Side-chain replacements in a nanobody against a staphylococcal GIY-YIG protein

The target is a GIY-YIG domain-containing protein from Staphylococcus.

Target sequence: MLNLKQLYKEYKKEIEGIRNGPRFKLDKTTINTTISKEARGVYGLWHNNKLIYIGQSGMGKTQKLAQRVRQYTNKTDTGIKNMKEYLENNNIEYKELEFCYIEIEEKPLILIVETVLISYFQKAYPDSMVVNKKYLE

Starting nanobody, numbered sequentially along the chain: QVQLQESGGGLVQAGGSLRLSCKASGITSGILLTTWYRQAPGKERELVALITGGGRTSTVDSVKGRFTISRDNVQNTVYLEMNNLKPEDTAVYYCNAVDWSDEASYWGQGTQVTVSS

Folding the sequences together gives this model.
């Protein structure tokens, strides 16, 4: 049975993995030594102990999780427009950010878990989870 | 309240095609995830394909390249285009919608797909 309450219960481990799991400095060396080259799944971005963004990678043939997270360290990257605008408007440098992640091998599960995490954390942290667009409204 | 109606099932020969529809009525602005499942006799219901509120899609490996999921936001309808059908695709197909509210899950009645050799 798939409703959000049941999905939050089913994916409680992933929710807690983002909330309470390890966080790492957002830089290329740390990303390269932390995230397996072949990993796909979901990631979170944090600033000042507040979760500000949830994303995913690995749905396509080539881009994996490490490659996606590294994009946030590149000021000229066009694939991070919403985050870049948020950082610029708030005078935040990307090196002030931390990342967390969860490896997920199965592609349909990546989309389900991303949906669960975004909806959960937008409801729980509406003042900080401002870079993700709402699915509603 | 959201109501879902599946249609488009039927009897088809192997190699044929069908398009299933999942039409949503009522208030649909809160749907985050629409999923097609199928259930063959004596088997558990299994995931086939999904589409997120943002429009991203995925299909399971067993139907990859043969099935495509899409959505028409004007008609509030999610489609499952099934090509190159095989006897092992024979099942009742159900659509499900997950709403932004934590309290509601919506299911259709199911539509039978039978693929003969």
């Amino acid at each position: 049975m798939l409703n959000l309450k049941q999905l939050y219960k089913e994916y409680k481990k992933e929710i807690e993995g983002i909330r309470n799991g390890p966080r790492f400095k957002l830089d290329k060396t740390t990303i390269n030594t932390t995230i397996s080259k072949e990993a796909r799944g979901v990631y979170g971005l944090w600033h000042n102990n507040k979760l500000i963004y949830i994303g995913q990678s690995g749905m396509g043939k080539t881009q994996k999780l490490a490659q996606r997270v590294r994009q946030y360290t590149n000021k000229t990257d066009t694939g991070i427009k919403n985050m870049k605008e948020y950082l610029e408007n708030n005078n935040i440098e990307y090196k002030e950010l931390e990342f967390c992640y969860i490896e997920i091998e199965e592609k349909p599960l990546i989309l389900i878990v991303e949906t669960v995490l975004i909806s959960y954390f937008q409801k729980a942290y509406p003042d900080s989870m401002v870079v993700n667009k709402k699915y509603l409204e | 309240q959201v109501q879902l109606q599946e249609s488009g099932g039927g009897l088809v020969q192997a190699g044929g095609s069908l398009r299933l529809s999942c039409k949503a009525s009522g208030i649909t602005s809160g749907i985050l995830l629409t999923t097609w499942y199928r259930q063959a006799p004596g088997k558990e219901r299994e995931l086939v394909a999904l589409i997120t509120g943002g429009g991203r899609t995925s299909t399971v490996d067993s139907v990859k390249g043969r099935f495509t999921i899409s959505r028409d936001n004007v008609q509030n309808t999610v489609y499952l285009e099934m090509n190159n059908l095989k006897p092992e695709d024979t099942a009742v197909y159900y659509c499900n919608a997950v709403d932004w509210s934590d309290e509601a899950s919506y299911w259709g009645q199911g539509t039978q797909v039978t693929v003969s050799s």

All structures here, and all effects on binding, are computed predictions rather than measurements.

1. What does G53S+E103L do, given that the nanobody's G53 in CDR2 only grazes target Y135, and its E103 in CDR3 only grazes target N3? Predicted affinity decreases sharply, and the variant has no dependable binding pose. Glycine's flexibility or glutamate's charge may matter more than these faint contacts suggest.

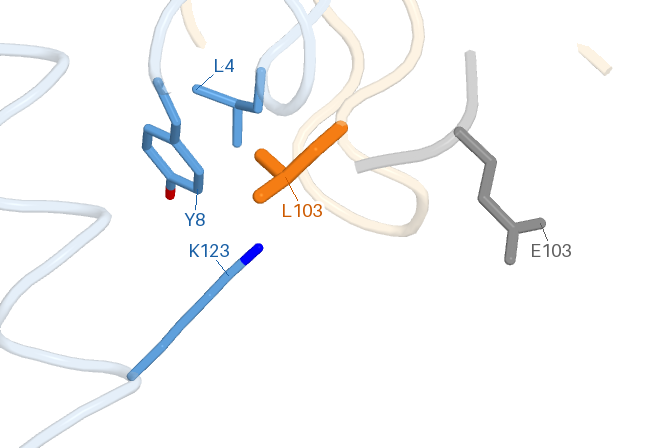
E103L overlaid on the baseline pose near target L4, Y8 and K123, with the old side chain gray, the new one orange and the target blue. The close-ups each come from a single predicted structure, whose polar contacts are dashed; a bond that most other predictions lack is treated as absent in the text.

2. L32 in CDR1 rests against target L4, T115 and Y135, and S105 in CDR3 against target M1, so how does L32Y+S105R fare? It is a far poorer predicted binder, with no reliable placement on the target. Both new side chains are larger, and either could crowd the interface.

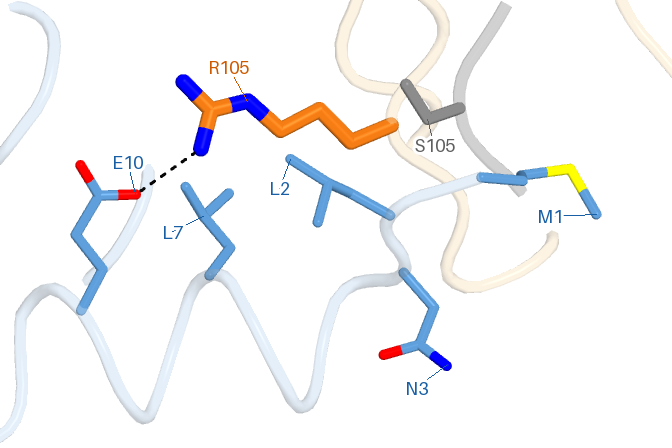
S105R beside target M1, L2, N3, L7 and E10.

3. What follows from I31T+T52R, where I31 in CDR1 brushes target L136 and T52 in CDR2 lies against target L111? The modelled interface deteriorates. T31 makes no lasting contact, while R52 forms a salt bridge with target E114, and the nanobody's D61 no longer sits near the like-charged target E106. These electrostatic gains apparently do not make up for the lost packing.

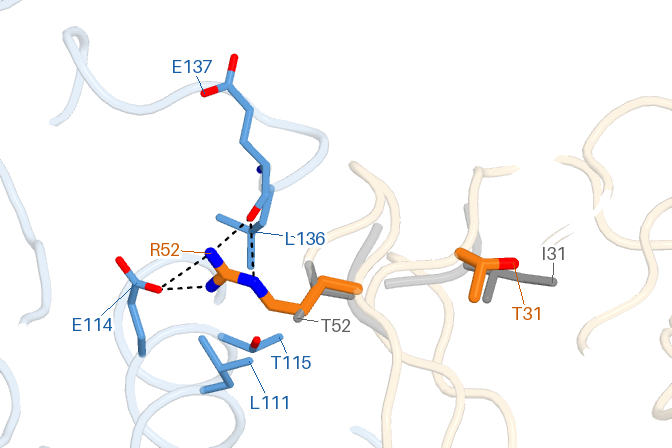
I31T and T52R with target L111, E114, T115, L136 and E137.

4. Does I31M alone matter, when I31 has only that light contact with target L136? It is predicted to diminish binding greatly. M31 finds no steady partner, but so small a contact loss does not explain the result. Perhaps the branched isoleucine helps shape CDR1.

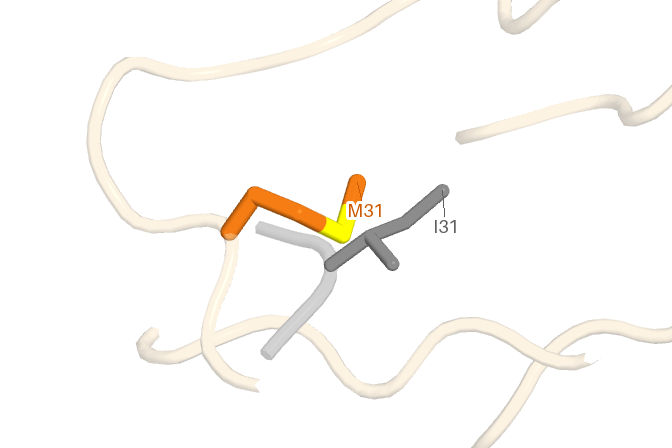
I31M, with no target residue near enough to draw.

5. How about L32P+D102I, which alters the leucine touching target L4, T115 and Y135 and the CDR3 aspartate touching target K5? Predicted affinity falls steeply, and the pose becomes uncertain. Proline may distort CDR1, or removing a negative charge beside the lysine may be costly.

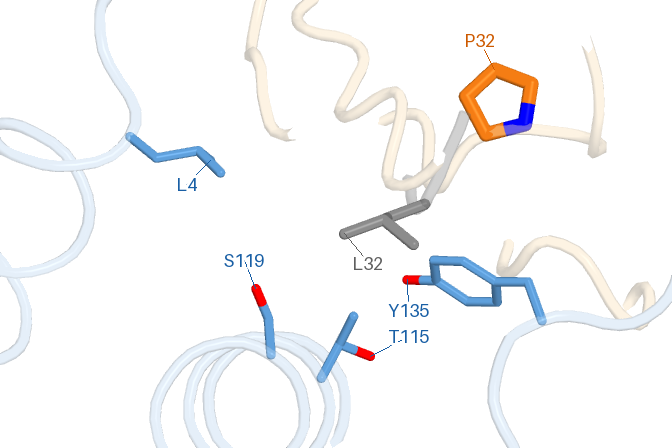
L32P among target L4, T115, S119 and Y135.

6. In CDR2, L50 nestles against target P108, L111 and I112, while T57 skims target M59 and L111; what comes of L50H+T57I? The modelled interface deteriorates badly, leaving no trustworthy pose. A polar histidine plausibly suits this hydrophobic patch poorly, although the pair cannot separate the two effects.

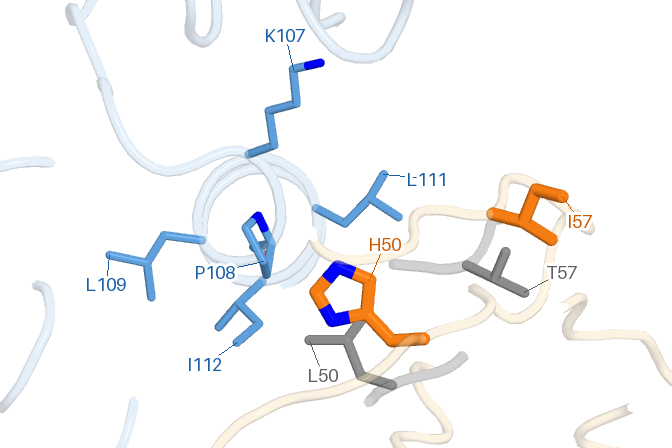
L50H and T57I facing target K107, P108, L109, L111 and I112.

7. What if S105G removes the CDR3 side chain that leans on target M1? Predicted affinity increases, and this variant replaces the starting design as the baseline. G105 lightly touches target L2 and N3, and the nanobody's N96 gains a hydrogen bond to the backbone of target L2. Glycine probably makes room for the target's N-terminus to settle against CDR3.

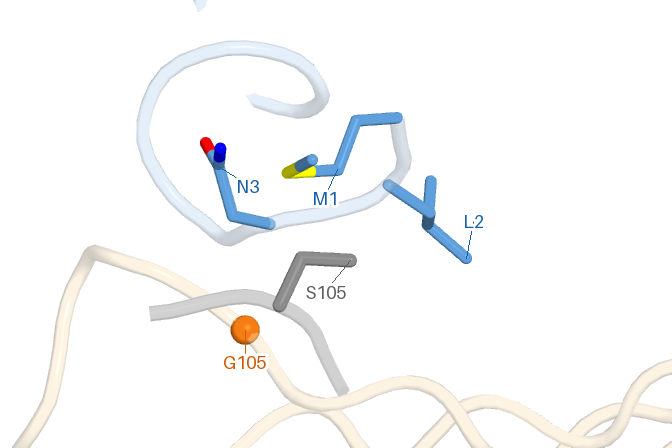
S105G next to target M1, L2 and N3.

8. S58 in CDR2 contacts target P108, and W100 in CDR3 contacts target S119 and K123, with a backbone hydrogen bond to the latter; where does S58A+W100F lead? It gives a better predicted binder, which becomes the baseline. A58 still meets P108, and F100 keeps the tryptophan's contacts while adding target Q122. The smaller ring may fit this helix more closely, though alanine could also contribute.

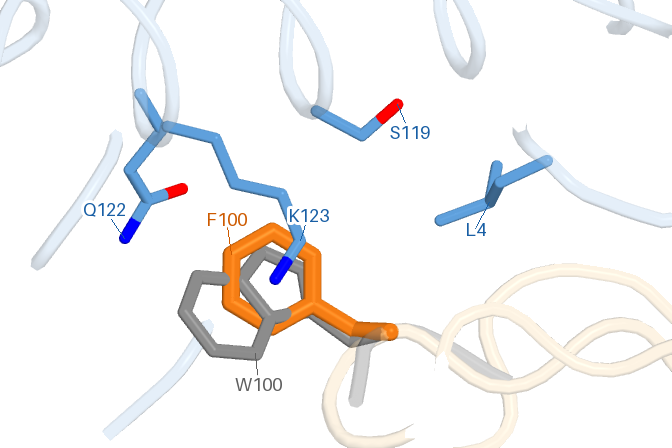
W100F with target L4, S119, Q122 and K123.

9. What is the effect of L33R+L50F, with L33 in CDR1 just reaching target I112 and T115, and L50 covering target P108, L111 and I112? The pair is predicted to diminish binding severely, and no clear pose emerges. A charge beside hydrophobic residues, or an oversized ring against them, could be responsible.

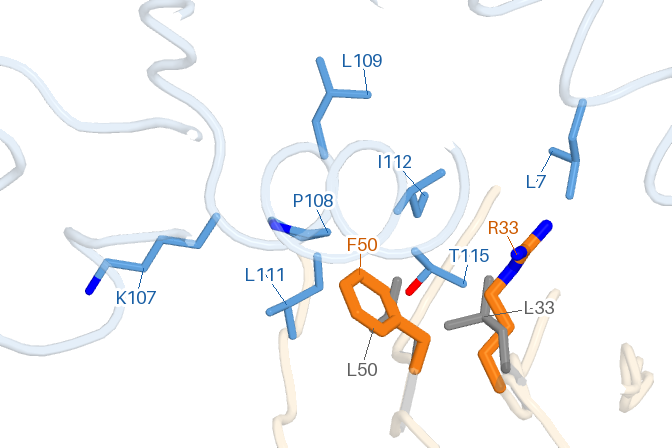
L33R and L50F overlaid on the baseline pose, with target L7, K107, P108, L109, L111, I112 and T115.

10. With L33 at the edge of target I112 and T115, and F100 lying along target S119, Q122 and K123, how does L33I+F100E turn out? Predicted affinity decreases greatly. I33 sits more firmly on its two partners, but E100 retains only the backbone hydrogen bond to K123. The nanobody's E103 also loses the contact with target L4 and salt bridge to K123 that it has in the baseline, suggesting that the ring helps organize CDR3.

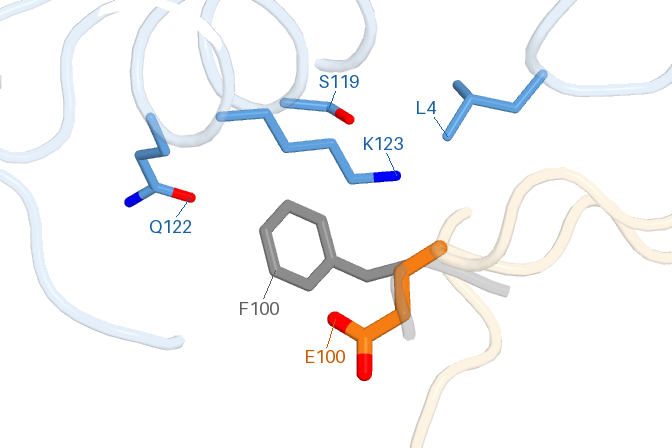
F100E near target L4, S119, Q122 and K123.

11. T57 only skims target M59 and L111, as G105 does target L2 and N3, so what does T57V+G105F change? The result is a much poorer predicted binder. V57 remains peripheral and F105 presses against L2 and N3, while the nanobody's E103 loses its hold on target L4 and K123. Bulk at 105 may displace CDR3, trading useful contacts for less useful ones.

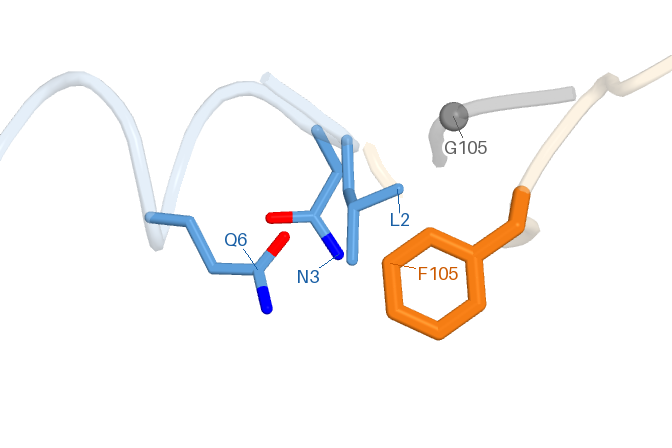
G105F beside target L2, N3 and Q6.

12. What does L50H do by itself to the contact with target P108, L111 and I112? The modelled interface deteriorates markedly. H50 keeps P108 and I112 but loses L111, and a new salt bridge from the nanobody's R56 to target E114 does not compensate. This patch seems to need leucine's nonpolar shape.

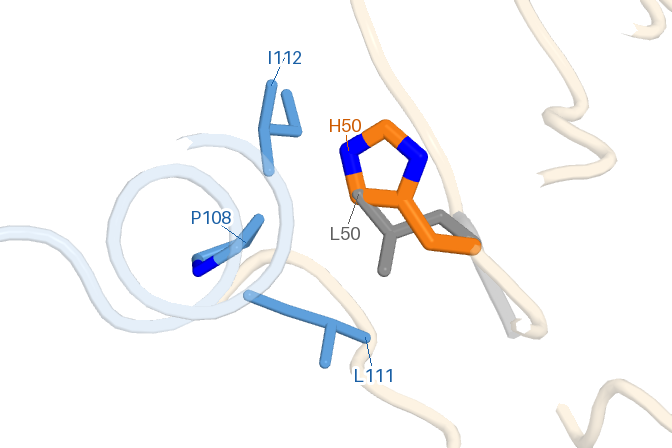
L50H facing target P108, L111 and I112.

13. Does trimming a side chain with L33A make a difference, given L33's marginal contact with target I112 and T115? Predicted affinity drops heavily, and the nanobody cannot be placed reliably. The contacts alone do not account for this; leucine may support the surrounding loops.

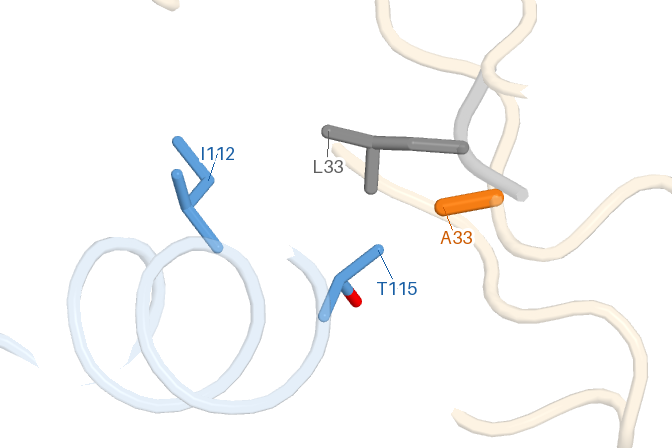
L33A with target I112 and T115.

14. What happens when L33Q+F100S puts polar groups in place of that same leucine and the ring on target S119, Q122 and K123? This variant is a far poorer predicted binder, without a settled pose. Lost hydrophobic packing at either site is a likely cause.

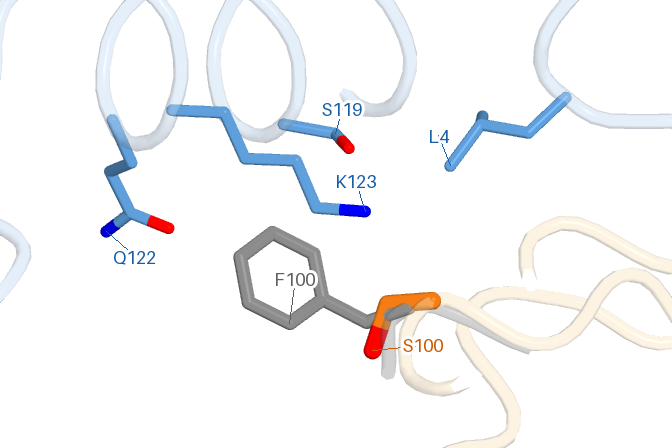
F100S alongside target L4, S119, Q122 and K123.

15. In CDR3, V98 contacts target L4 and L7, while E103 touches target L4 and K123, with a backbone hydrogen bond to the first and a salt bridge to the second; how does V98T+E103T compare? It is predicted to diminish binding. T98 keeps L4 and hydrogen-bonds to the backbone of target L2 but loses L7, and T103 has no stable contact. The nanobody's L33 and F100 gain packing on target T115 and Y135 respectively, seemingly too little to offset the losses.

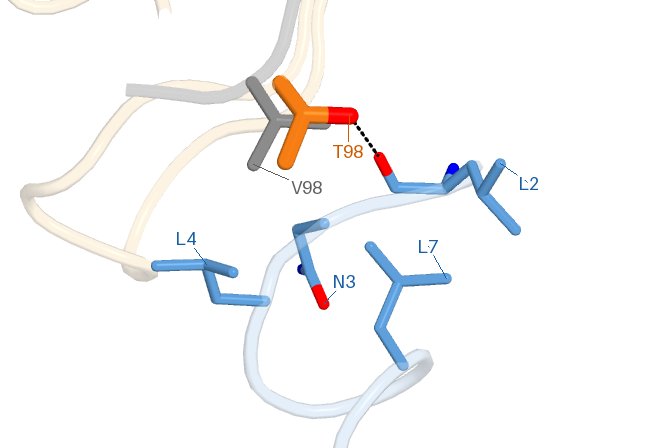
V98T among target L2, N3, L4 and L7.

16. What about F100V+E103Q, which changes both the ring on target S119, Q122 and K123 and the glutamate spanning target L4 and K123? The modelled interface deteriorates severely. V100 keeps just the backbone hydrogen bond and Q103 has no regular partner, although the nanobody's D102 takes up a salt bridge to K123. Charge pairing alone appears unable to substitute for the packing.

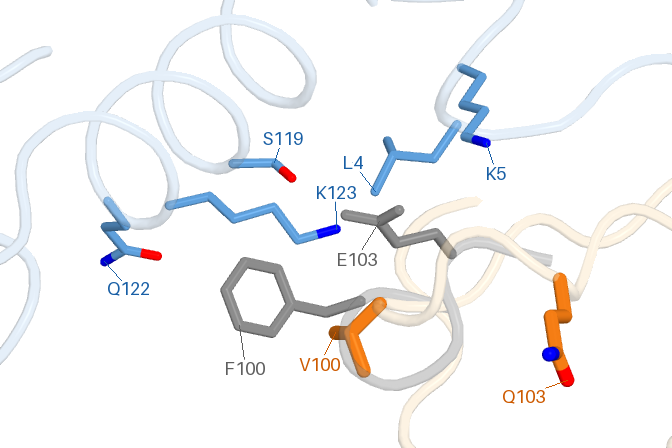
F100V and E103Q with target L4, K5, S119, Q122 and K123.

17. L32 now contacts target L4 and T115, and S101 in CDR3 grazes target K123; what does L32I+S101Y bring? It is predicted to boost binding and becomes the baseline. I32 retains only T115, and Y101 still just grazes K123, so the contacts do not explain the gain. Either replacement might steady its loop.

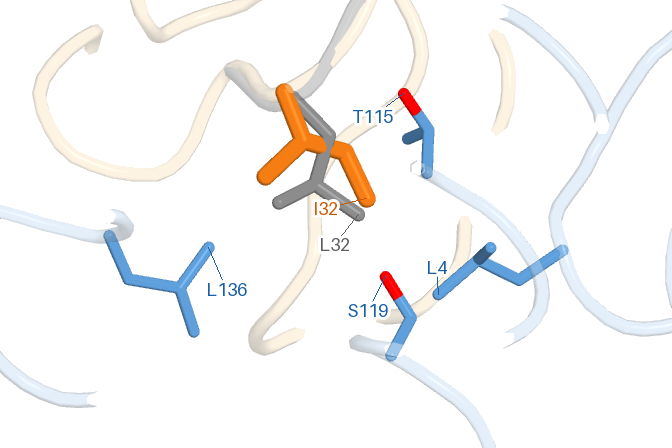
L32I near target L4, T115, S119 and L136.

18. With I32 resting on target T115 and L33 just reaching it, how does I32F+L33Q fare? Predicted affinity decreases sharply, and the pose is unresolved. A ring at 32 may be too bulky, or glutamine may fail to give leucine's support at 33; both readings fit the earlier variants.

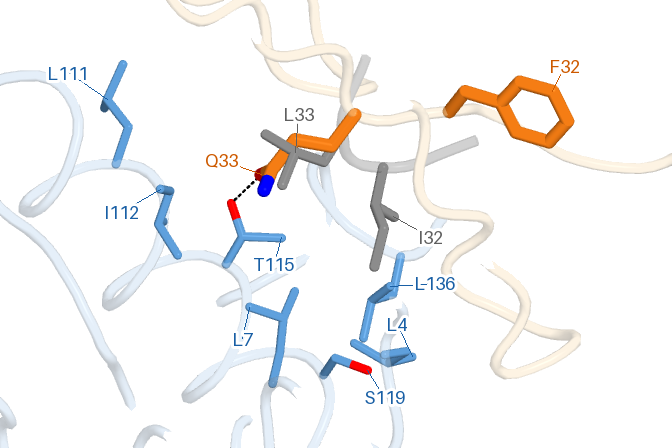
I32F and L33Q with target L4, L7, L111, I112, T115, S119 and L136.

The best design is variant 17, a far better predicted binder than the start, carrying L32I+S58A+W100F+S101Y+S105G.

Its sequence: QVQLQESGGGLVQAGGSLRLSCKASGITSGIILTTWYRQAPGKERELVALITGGGRTATVDSVKGRFTISRDNVQNTVYLEMNNLKPEDTAVYYCNAVDFYDEAGYWGQGTQVTVSS

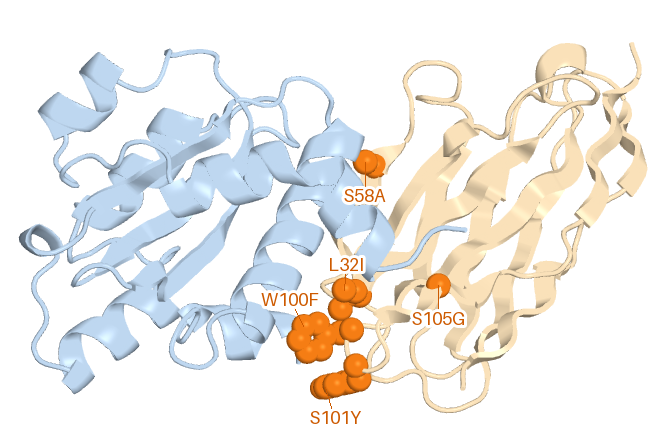
The whole final complex, with the target pale blue, the nanobody pale orange and side chains that differ from the start as orange spheres.

The predictions favor a binder that covers three areas of this target. On the hydrophobic patch of target P108, L111 and I112, they favor leucine at nanobody position 50, flanked by T52, R56 and A58. Along target T115 to K123, they favor aliphatic I32, an aromatic ring at 100, and E103, which links target K123 to target L4. At the target's N-terminus, they favor glycine at 105, with the nanobody's Y37, N96, V98 and W107 supplying the contacts.

They also favor keeping the nanobody's I31 and L33, despite their scant contact. Histidine at 50 is best avoided. On the less certain evidence of paired replacements, so are rings or proline at 32, non-aromatic residues at 100, loss of E103 and bulk at 105. No variant that gains a salt bridge while giving up packing comes out as a better predicted binder.